Researcher: The binder covers a mostly helical surface of the glycine--tRNA ligase beta subunit from Pseudomonadota, where hydrophobic side chains lie among charged ones.

The target sequence is MSYFRTLEEAAALAAANKRVSNILAKADDPVHASLQAALLKDPAEITLATHLVVLLEKLQPMFETGRYQDALVELAALREPVDAFFDSVMVMAEDNQVRVNRLTLLSQLRELFLQVADISLLQ

The starting design, a 69-residue minibinder with two helices, is QSSSSSSKEKFLFIEAVIIFMPMLELRLEIYEADEEGGEEEKKELKEELKFFEKQLDKILEKVEEEEKQ

Folding the sequences together gives this model.
């Protein structure tokens, strides 16, 4: 039985591809301050930061051994921490150091996906 | 050398990454629109986010079907 993608699915991938290309084209030098754990004040911040660190370490061996289903499950596990972060954390905090740290966390999240996308497109 | 013990699984992963990236960007755009009081823009961005969320759900369902024994 052959897999056939619907017109809707093809359009979604095309739209997503266009946004990814725009993200890559807008990626200026991502030289950001290192994430400062002491400035992670909200539990949702701490949870997201923890998942990012662990995820990078988990994904590398999965890619090396071709465990893409396992990699997908781990990637999808980021949905809830990301949702909680945007639901509860004021990114534009009045305290400049807290604000920069929160923007740094989001930059690291974006950079993770850029690295994963880059590895995934290696064929 | 291609080591394709599961080419379908790699394609599903690639599709998920391609969908997930704009979801993250949309959340940032929604946050920025909310701060500026752009209710119409925020509504449109949320609808686009839900569309991509549904597409990601479809990919995850395909993975679950492959995993089921």
């Amino acid at each position: 039985m052959s897999y056939f993608r619907t017109l809707e699915e093809a359009a979604a991938l095309a739209a997503a591809n266009k946004r990814v290309s725009n993200i890559l084209a807008k990626a200026d030098d991502p030289v950001h301050a290192s994430l400062q754990a002491a400035l992670l004040k909200d539990p949702a911040e701490i949870t997201l930061a923890t998942h990012l660190v662990v995820l990078l370490e988990k994904l590398q061996p999965m890619f090396e051994t071709g465990r893409y289903q396992d990699a997908l499950v781990e990637l999808a596990a980021l949905r809830e921490p990301v949702d909680a972060f945007f639901d509860s954390v004021m990114v534009m905090a009045e305290d400049n150091q807290v604000r920069v740290n929160r923007l740094t966390l989001l930059s690291q999240l974006r950079e993770l996906f850029l690295q994963v996308a880059d590895i995934s497109l290696l064929q | 050398q291609s080591s394709s013990s599961s080419s379908k699984e790699k394609f599903l992963f690639i599709e998920a990454v391609i969908i997930f990236m704009p979801m993250l960007e949309l959340r940032l755009e929604i946050y920025e629109a909310d701060e500026e009081g752009g209710e119409e823009e925020k509504k449109e961005l949320k609808e686009e986010l839900k569309f991509f969320e549904k597409q990601l759900d479809k990919i995850l369902e395909k993975v679950e079907e492959e995993e089921k024994q």

Modeller: All the structures and binding changes here are computational predictions, unconfirmed by measurement. Each trial modifies the current lead, initially the starting design. Substituted residues are always the binder's, and the partners they touch are the target's.

Researcher: The first trial combines p.Arg27Tyr, p.Glu35Trp and p.Glu48Trp. Arg27 pairs with Asp83 and touches Phe86, Glu35 touches Met92, and Glu48 pairs with Arg19. What happens?

Modeller: Predicted affinity falls sharply, so the starting design stays. No reliable pose emerges. Replacing salt-bridging residues with bulky aromatics may be the cause, but the substitutions cannot be judged separately.

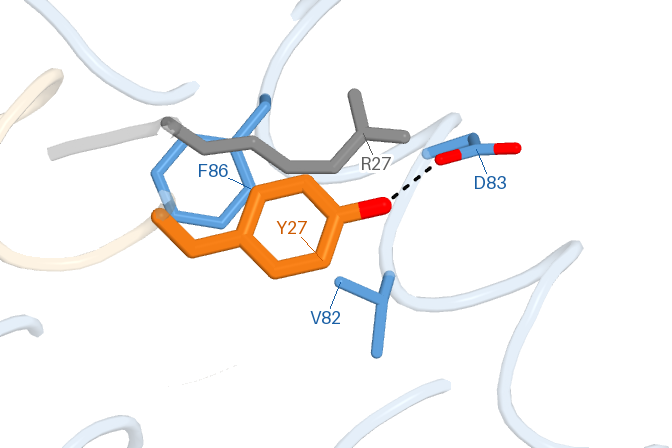
Binder p.Arg27Tyr is shown with the old side chain gray, the new one orange, and target Val82, Asp83 and Phe86 blue. Throughout, dashed lines are the polar contacts of just the one model drawn; the text follows the consensus of the predictions, so the two can differ.

Researcher: What about p.Phe13Ile with p.Lys58Arg? Phe13 sits among Phe63, Ala71, Leu72, Leu75 and Val116, while Lys58 pairs with Glu8.

Modeller: They are predicted to weaken binding greatly and are dropped. The binder's placement becomes uncertain. Arginine preserves the charge, so the likelier cause is isoleucine failing to fill the ring's hydrophobic pocket.

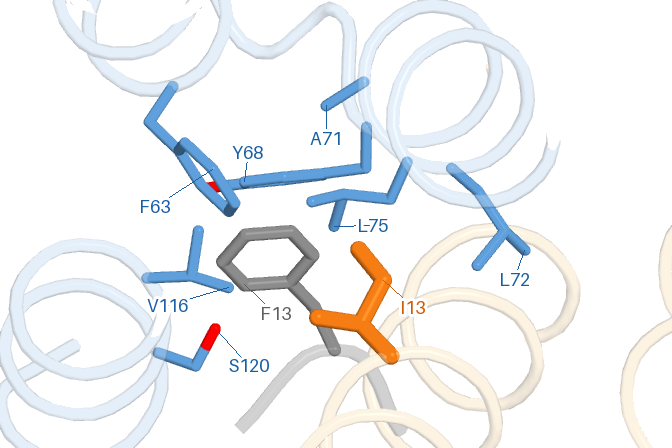
Binder p.Phe13Ile appears with target Phe63, Leu72, Leu75 and Val116.

Researcher: Next come p.Glu25Asp, p.Val63Ser and p.Glu67Ala. Glu25 touches Ile23, Val63 contacts Leu72 and Gln69, including a backbone hydrogen bond to the latter, and Glu67 grazes Gln69.

Modeller: Predicted affinity rises, making this the current lead. Asp25 keeps Ile23 and adds a salt bridge to Arg19, Ala67 rests against Gln69, and Ser63 makes only faint contact. The shorter acid may position its charge better.

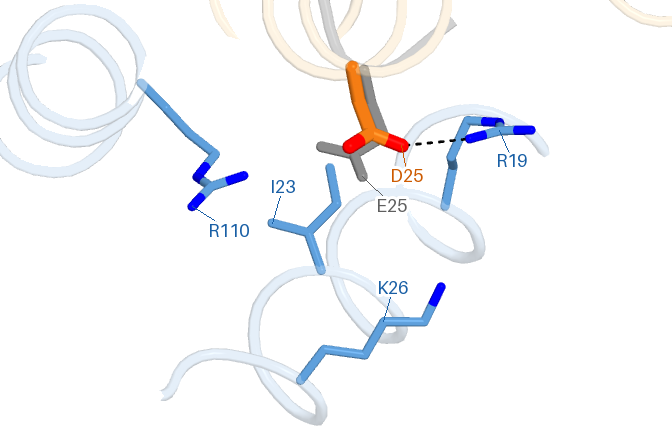
Binder p.Glu25Asp appears with target Arg19, Ile23, Lys26 and Arg110.

Researcher: And p.Val17Ala with p.Glu53Asn? Val17 lies against Ala117, and Glu53 only brushes Arg79.

Modeller: The pair is predicted to strengthen binding and is carried forward. The pose shifts, Ala17 meets Val116, and Asn53 hydrogen-bonds to Arg79. Binder Leu24 also gains target Phe86 and Arg110. A smaller residue at 17 perhaps lets the helix settle differently.

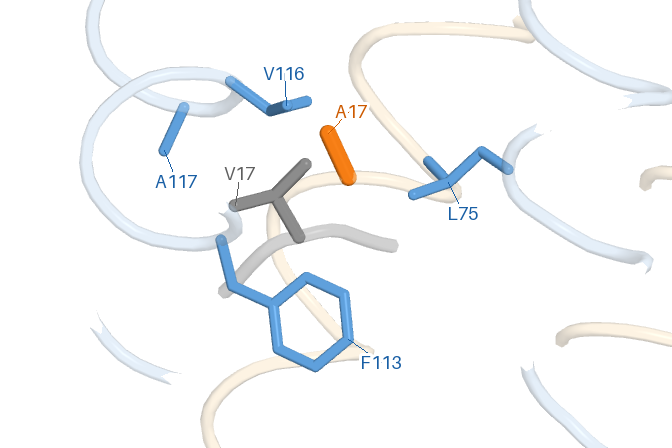
Binder p.Val17Ala appears with target Phe113, Val116 and Ala117.

Researcher: How do p.Leu28Asn and p.Leu45Asp fare? Leu28 contacts the target's Ser21, Leu24 and Phe86, while Leu45 hardly reaches Arg19.

Modeller: Predicted affinity falls, and neither is kept. Asn28 retains only Phe86, and Asp45 remains marginal. A polar amide probably suits this partly hydrophobic spot less well than leucine.

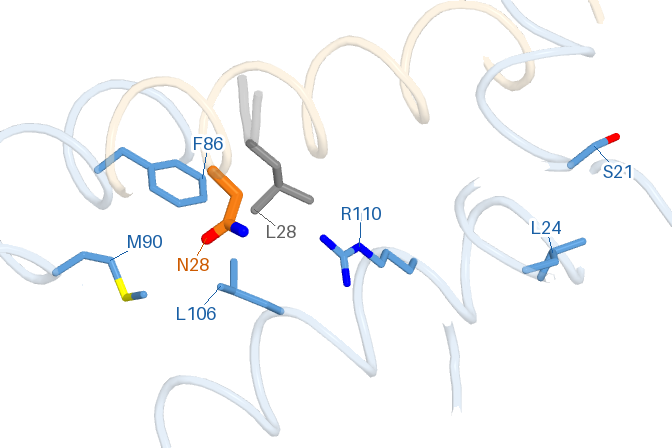
Binder p.Leu28Asn appears with target Ser21, Leu24 and Phe86.

Researcher: Then there are p.Phe20Ile and p.Leu26Gln. Phe20 nestles against Leu75, Ala76, Arg79 and Phe113, and Leu26 skims Arg19.

Modeller: These are predicted to weaken binding severely, leaving the current lead in place. No dependable pose remains. Since Leu26 is peripheral, losing the broad ring at 20 is the more plausible cause.

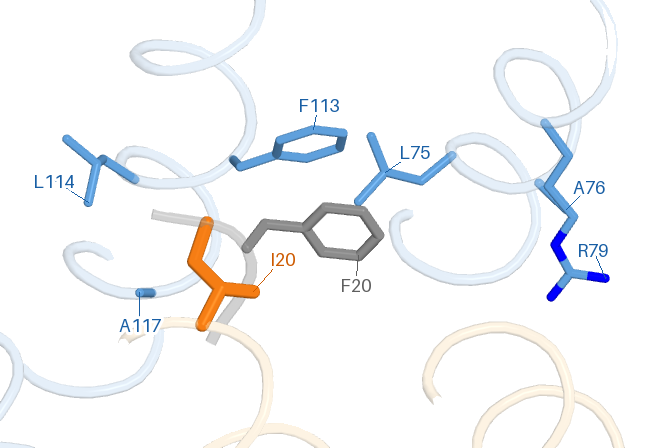
Binder p.Phe20Ile appears with target Leu75, Ala76, Arg79 and Phe113.

Researcher: What of p.Ile14Ala with p.Leu28Phe? Ile14 touches Ser120, and Leu28 still has the target's Ser21, Leu24 and Phe86.

Modeller: Predicted affinity rises, and both join the current lead. Ala14 touches Leu121, while Phe28 spreads across Asn22, Ile23, Lys26, Phe86 and Val91. Set beside the asparagine trial, this suggests room for a large hydrophobic group, though Ala14 may contribute.

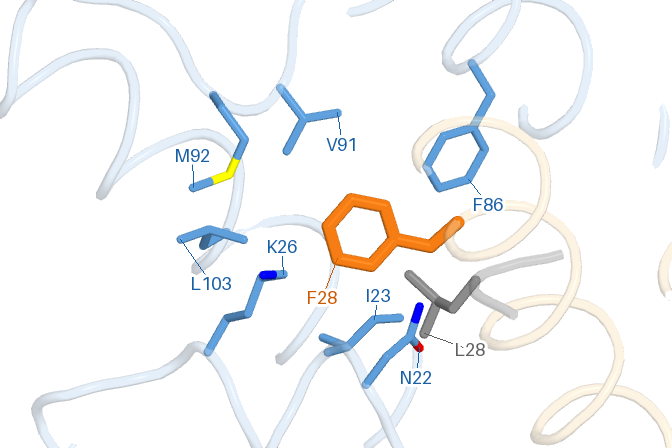
Binder p.Leu28Phe appears with target Asn22, Ile23, Lys26, Phe86 and Val91.

Researcher: Now take p.Met23Leu, p.Arg27Ile and p.Gln55Asn. Met23 touches Arg79. Arg27 bridges Asp83 and Asp87 and touches Phe86. Gln55 hydrogen-bonds to Glu8 and contacts Ala12.

Modeller: There is a steep fall in predicted affinity, so all are discarded. The complex has no trustworthy pose. Isoleucine cannot pair with the aspartates, which may explain much of the loss.

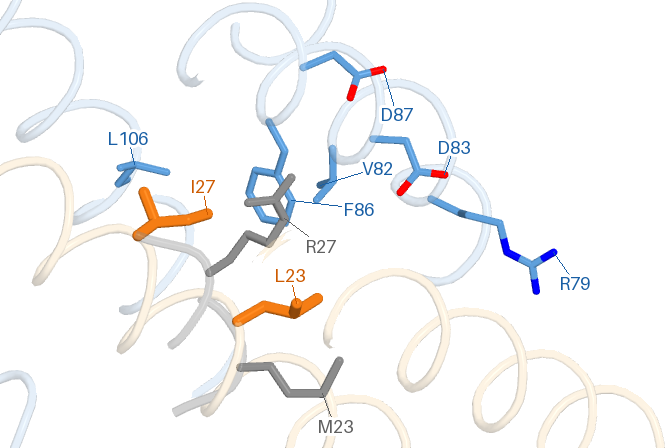
Binder p.Arg27Ile and p.Met23Leu appear with target Arg79, Asp83, Phe86 and Asp87.

Researcher: And p.Asp25His with p.Glu29Asp? Asp25 now pairs with Arg110 and hydrogen-bonds with Ser21 and Asn22. Glu29 pairs with Arg19 and touches Asn22.

Modeller: They are predicted to weaken binding substantially, and the current lead stands. His25 touches only Ile23, and Asp29 has no lasting partner. Histidine lacks the negative charge, and aspartate is probably too short to hold Arg19.

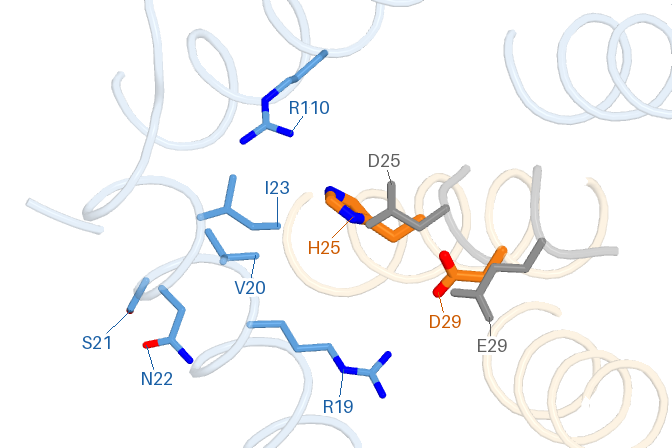
Binder p.Asp25His and p.Glu29Asp appear with target Arg19, Ser21, Asn22 and Arg110.

Researcher: What if p.Met23Leu accompanies p.Asn53Ile? Met23 rests on Arg79, and Asn53 hydrogen-bonds to it.

Modeller: Predicted affinity falls, so the pair is set aside. Leu23 loses steady contact, and Ile53 touches Arg79 without a hydrogen bond. Either loss could matter. The drop is milder than with p.Arg27Ile and p.Gln55Asn, suggesting Leu23 alone does not explain that trial.

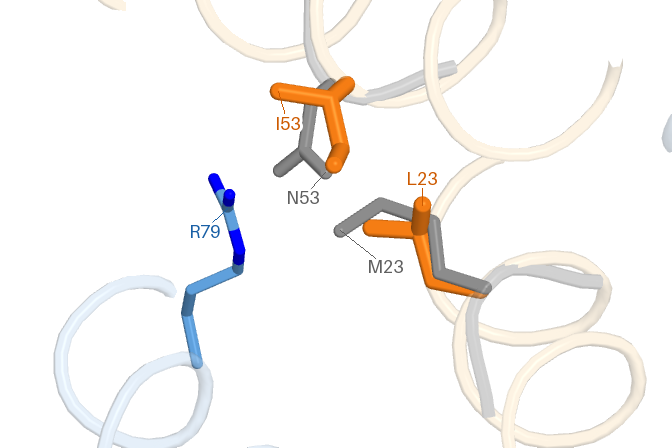
Binder p.Asn53Ile and p.Met23Leu appear with target Arg79.

Researcher: Consider p.Glu15Gln, p.Ile18Gln and p.Lys62Glu. Glu15 pairs with Arg5, hydrogen-bonds to Tyr3 and touches Leu13. Ile18 also touches Leu13, and Lys62 pairs with Glu9.

Modeller: This set is predicted to strengthen binding and becomes the current lead. Gln15 hydrogen-bonds to Arg5 and Gln18 to Ser120, while Glu62 has no stable contact. Amides may suit this polar edge, but with salt bridges lost, the contacts do not fully explain the gain.

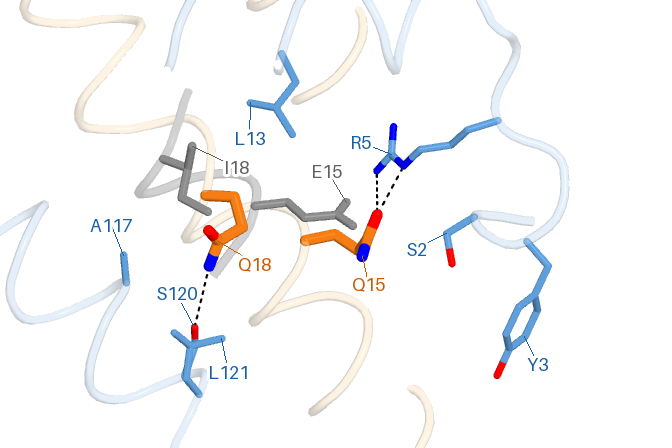
Binder p.Ile18Gln and p.Glu15Gln appear with target Tyr3, Arg5, Leu13 and Ser120.

Researcher: How about p.Lys8Glu and p.Gln55Met? Lys8 touches Met1, and Gln55 now hydrogen-bonds to Glu9.

Modeller: Predicted affinity is essentially unchanged, so they are not adopted. The binder's Glu8 finds no regular partner, while Met55 lies against Phe4 and Glu9. Packing may compensate for the missing hydrogen bond.

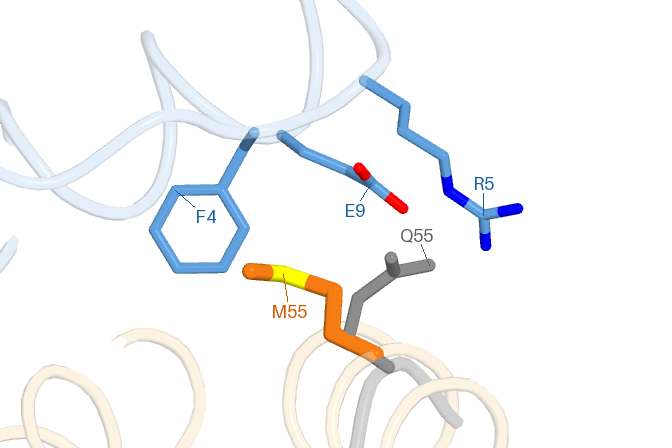
Binder p.Gln55Met appears with target Phe4, Arg5 and Glu9.

Researcher: Another trial joins p.Lys10Asn, p.Gln18Glu and p.Leu24Phe. Lys10 touches Tyr68 and Gln123, Gln18 hydrogen-bonds to Ser120, and Leu24 contacts Ile23, Phe86, Leu109, Arg110 and Phe113.

Modeller: Predicted affinity holds about level, and the current lead remains. Asn10 keeps the same partners, Glu18 loses Ser120, and Phe24 trades Ile23 for Val82 and Leu106. The pocket seems to accept a ring, although gains and losses could be cancelling.

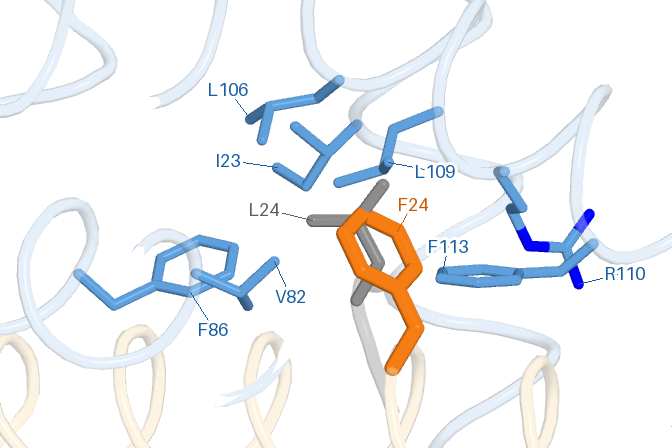
Binder p.Leu24Phe appears with target Val82, Phe86, Leu106, Leu109 and Phe113.

Researcher: What follows from p.Phe20Leu, p.Glu29Asp and p.Ser63Asp? Phe20 contacts Leu72, Leu75, Ala76 and Phe113, Glu29 pairs with Arg19, and Ser63 grazes Gln69 and Leu72.

Modeller: They are predicted to weaken binding greatly, and none is retained. The pose moves, and Leu20 keeps only Leu75 and Phe113. Asp29 scarcely reaches Asn17 and Arg19, while Asp63 settles against Gln69 and Leu72. As in earlier trials, the missing ring and the shortened acid are both plausible causes.

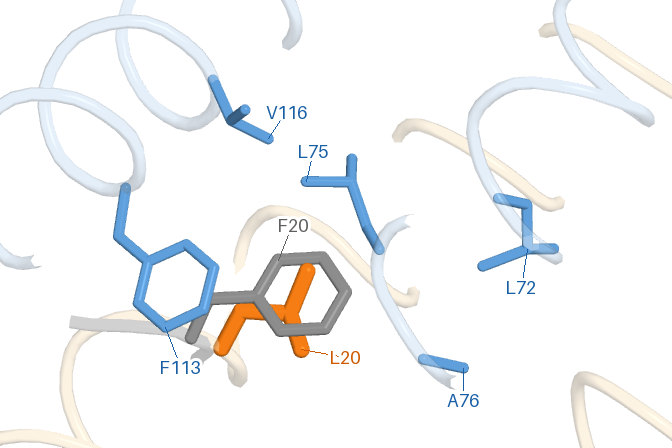
Binder p.Phe20Leu appears with target Leu72, Leu75, Ala76 and Phe113.

Researcher: And p.Glu9Asp, p.Lys10Ile and p.Arg27Tyr? The binder's Glu9 brushes Tyr68 and Gln69, Lys10 touches Tyr68 and Gln123, and Arg27 bridges Asp83 and Asp87 beside Phe86.

Modeller: Predicted affinity falls a long way, so the current lead is kept. The pose shifts, though Asp9 and Ile10 retain their neighbours. Tyr27 contacts Val82 and Phe86 and hydrogen-bonds to Asp83, which probably cannot replace arginine's charge pairing.

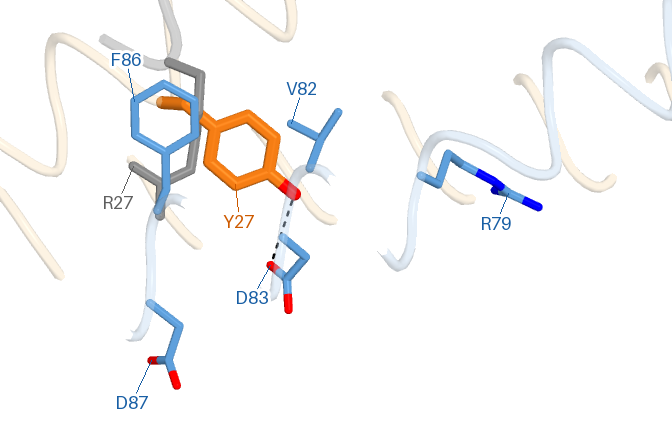
Binder p.Arg27Tyr appears with target Val82, Asp83, Phe86 and Asp87.

Researcher: What about p.Tyr31Gln with p.Gln55Met? Tyr31 lies on Phe86 and Val91 and hydrogen-bonds to the latter's backbone. Gln55 hydrogen-bonds to Glu9.

Modeller: The pair is predicted to leave binding much the same and is not carried forward. Gln31 hydrogen-bonds to the backbone of Phe86, Val89 and Val91 and touches Met90, while Met55 contacts Glu9 and Leu13. Backbone bonding may offset the lost ring.

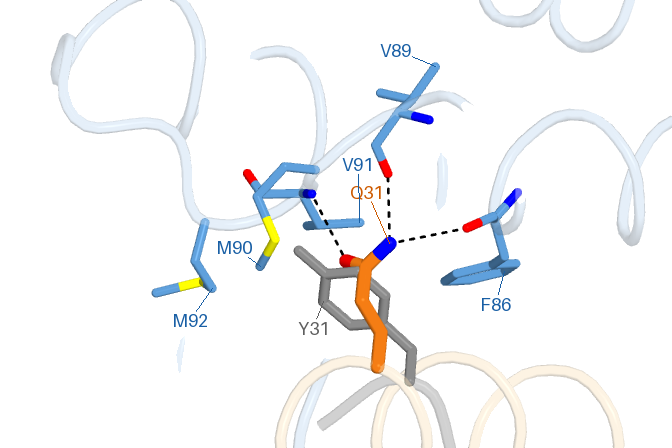
Binder p.Tyr31Gln appears with target Phe86, Val89, Met90 and Val91.

Researcher: Which design is best overall?

Modeller: The one that gains p.Glu15Gln, p.Ile18Gln and p.Lys62Glu on top of p.Glu25Asp, p.Val63Ser, p.Glu67Ala, p.Val17Ala, p.Glu53Asn, p.Ile14Ala and p.Leu28Phe. Its predicted affinity is far above the start's, and its interface is modelled with confidence.

Its sequence is QSSSSSSKEKFLFAQAAQIFMPMLDLRFEIYEADEEGGEEEKKELKEELKFFNKQLDKILEESEEEAKQ

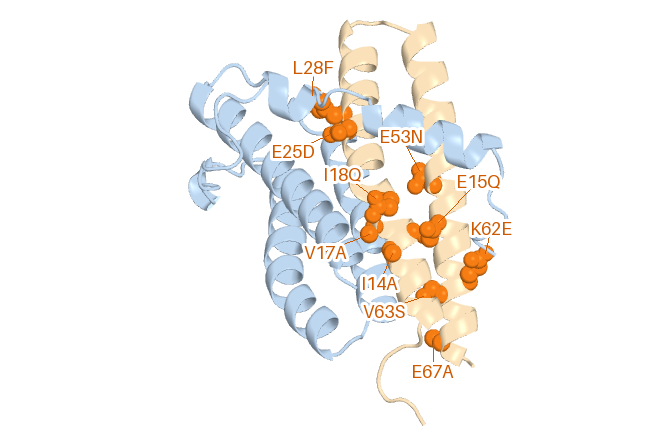
The final complex shows the target in pale blue and the binder in pale orange, with side chains that differ from the start as orange spheres.

Researcher: So what does this target want from a binder?

Modeller: No substitution appears alone, so individual roles are inferred. The predictions favor a hydrophobic stripe on the binder's first helix. Phe13 and Phe20 fill the surface around target Leu72, Leu75, Phe113 and Val116, leucine or phenylalanine at 24 meets target Phe86 and Leu109, and Phe28 reaches target Ile23 and Val91.

Around that stripe, they favor matched charges: binder Arg27 for target Asp83 and Asp87, Asp25 for target Arg110, and Glu29 and Glu48 for target Arg19. Alanines at binder positions 14 and 17 and amides at 15, 18 and 53 accompany predicted gains, while 31 and 55 appear tolerant of glutamine and methionine, respectively. The predictions argue against aliphatic replacements for the binder's rings at 13 and 20, a small polar residue at 28, removing the charge at 25 or 27, and shortening the acid at 29.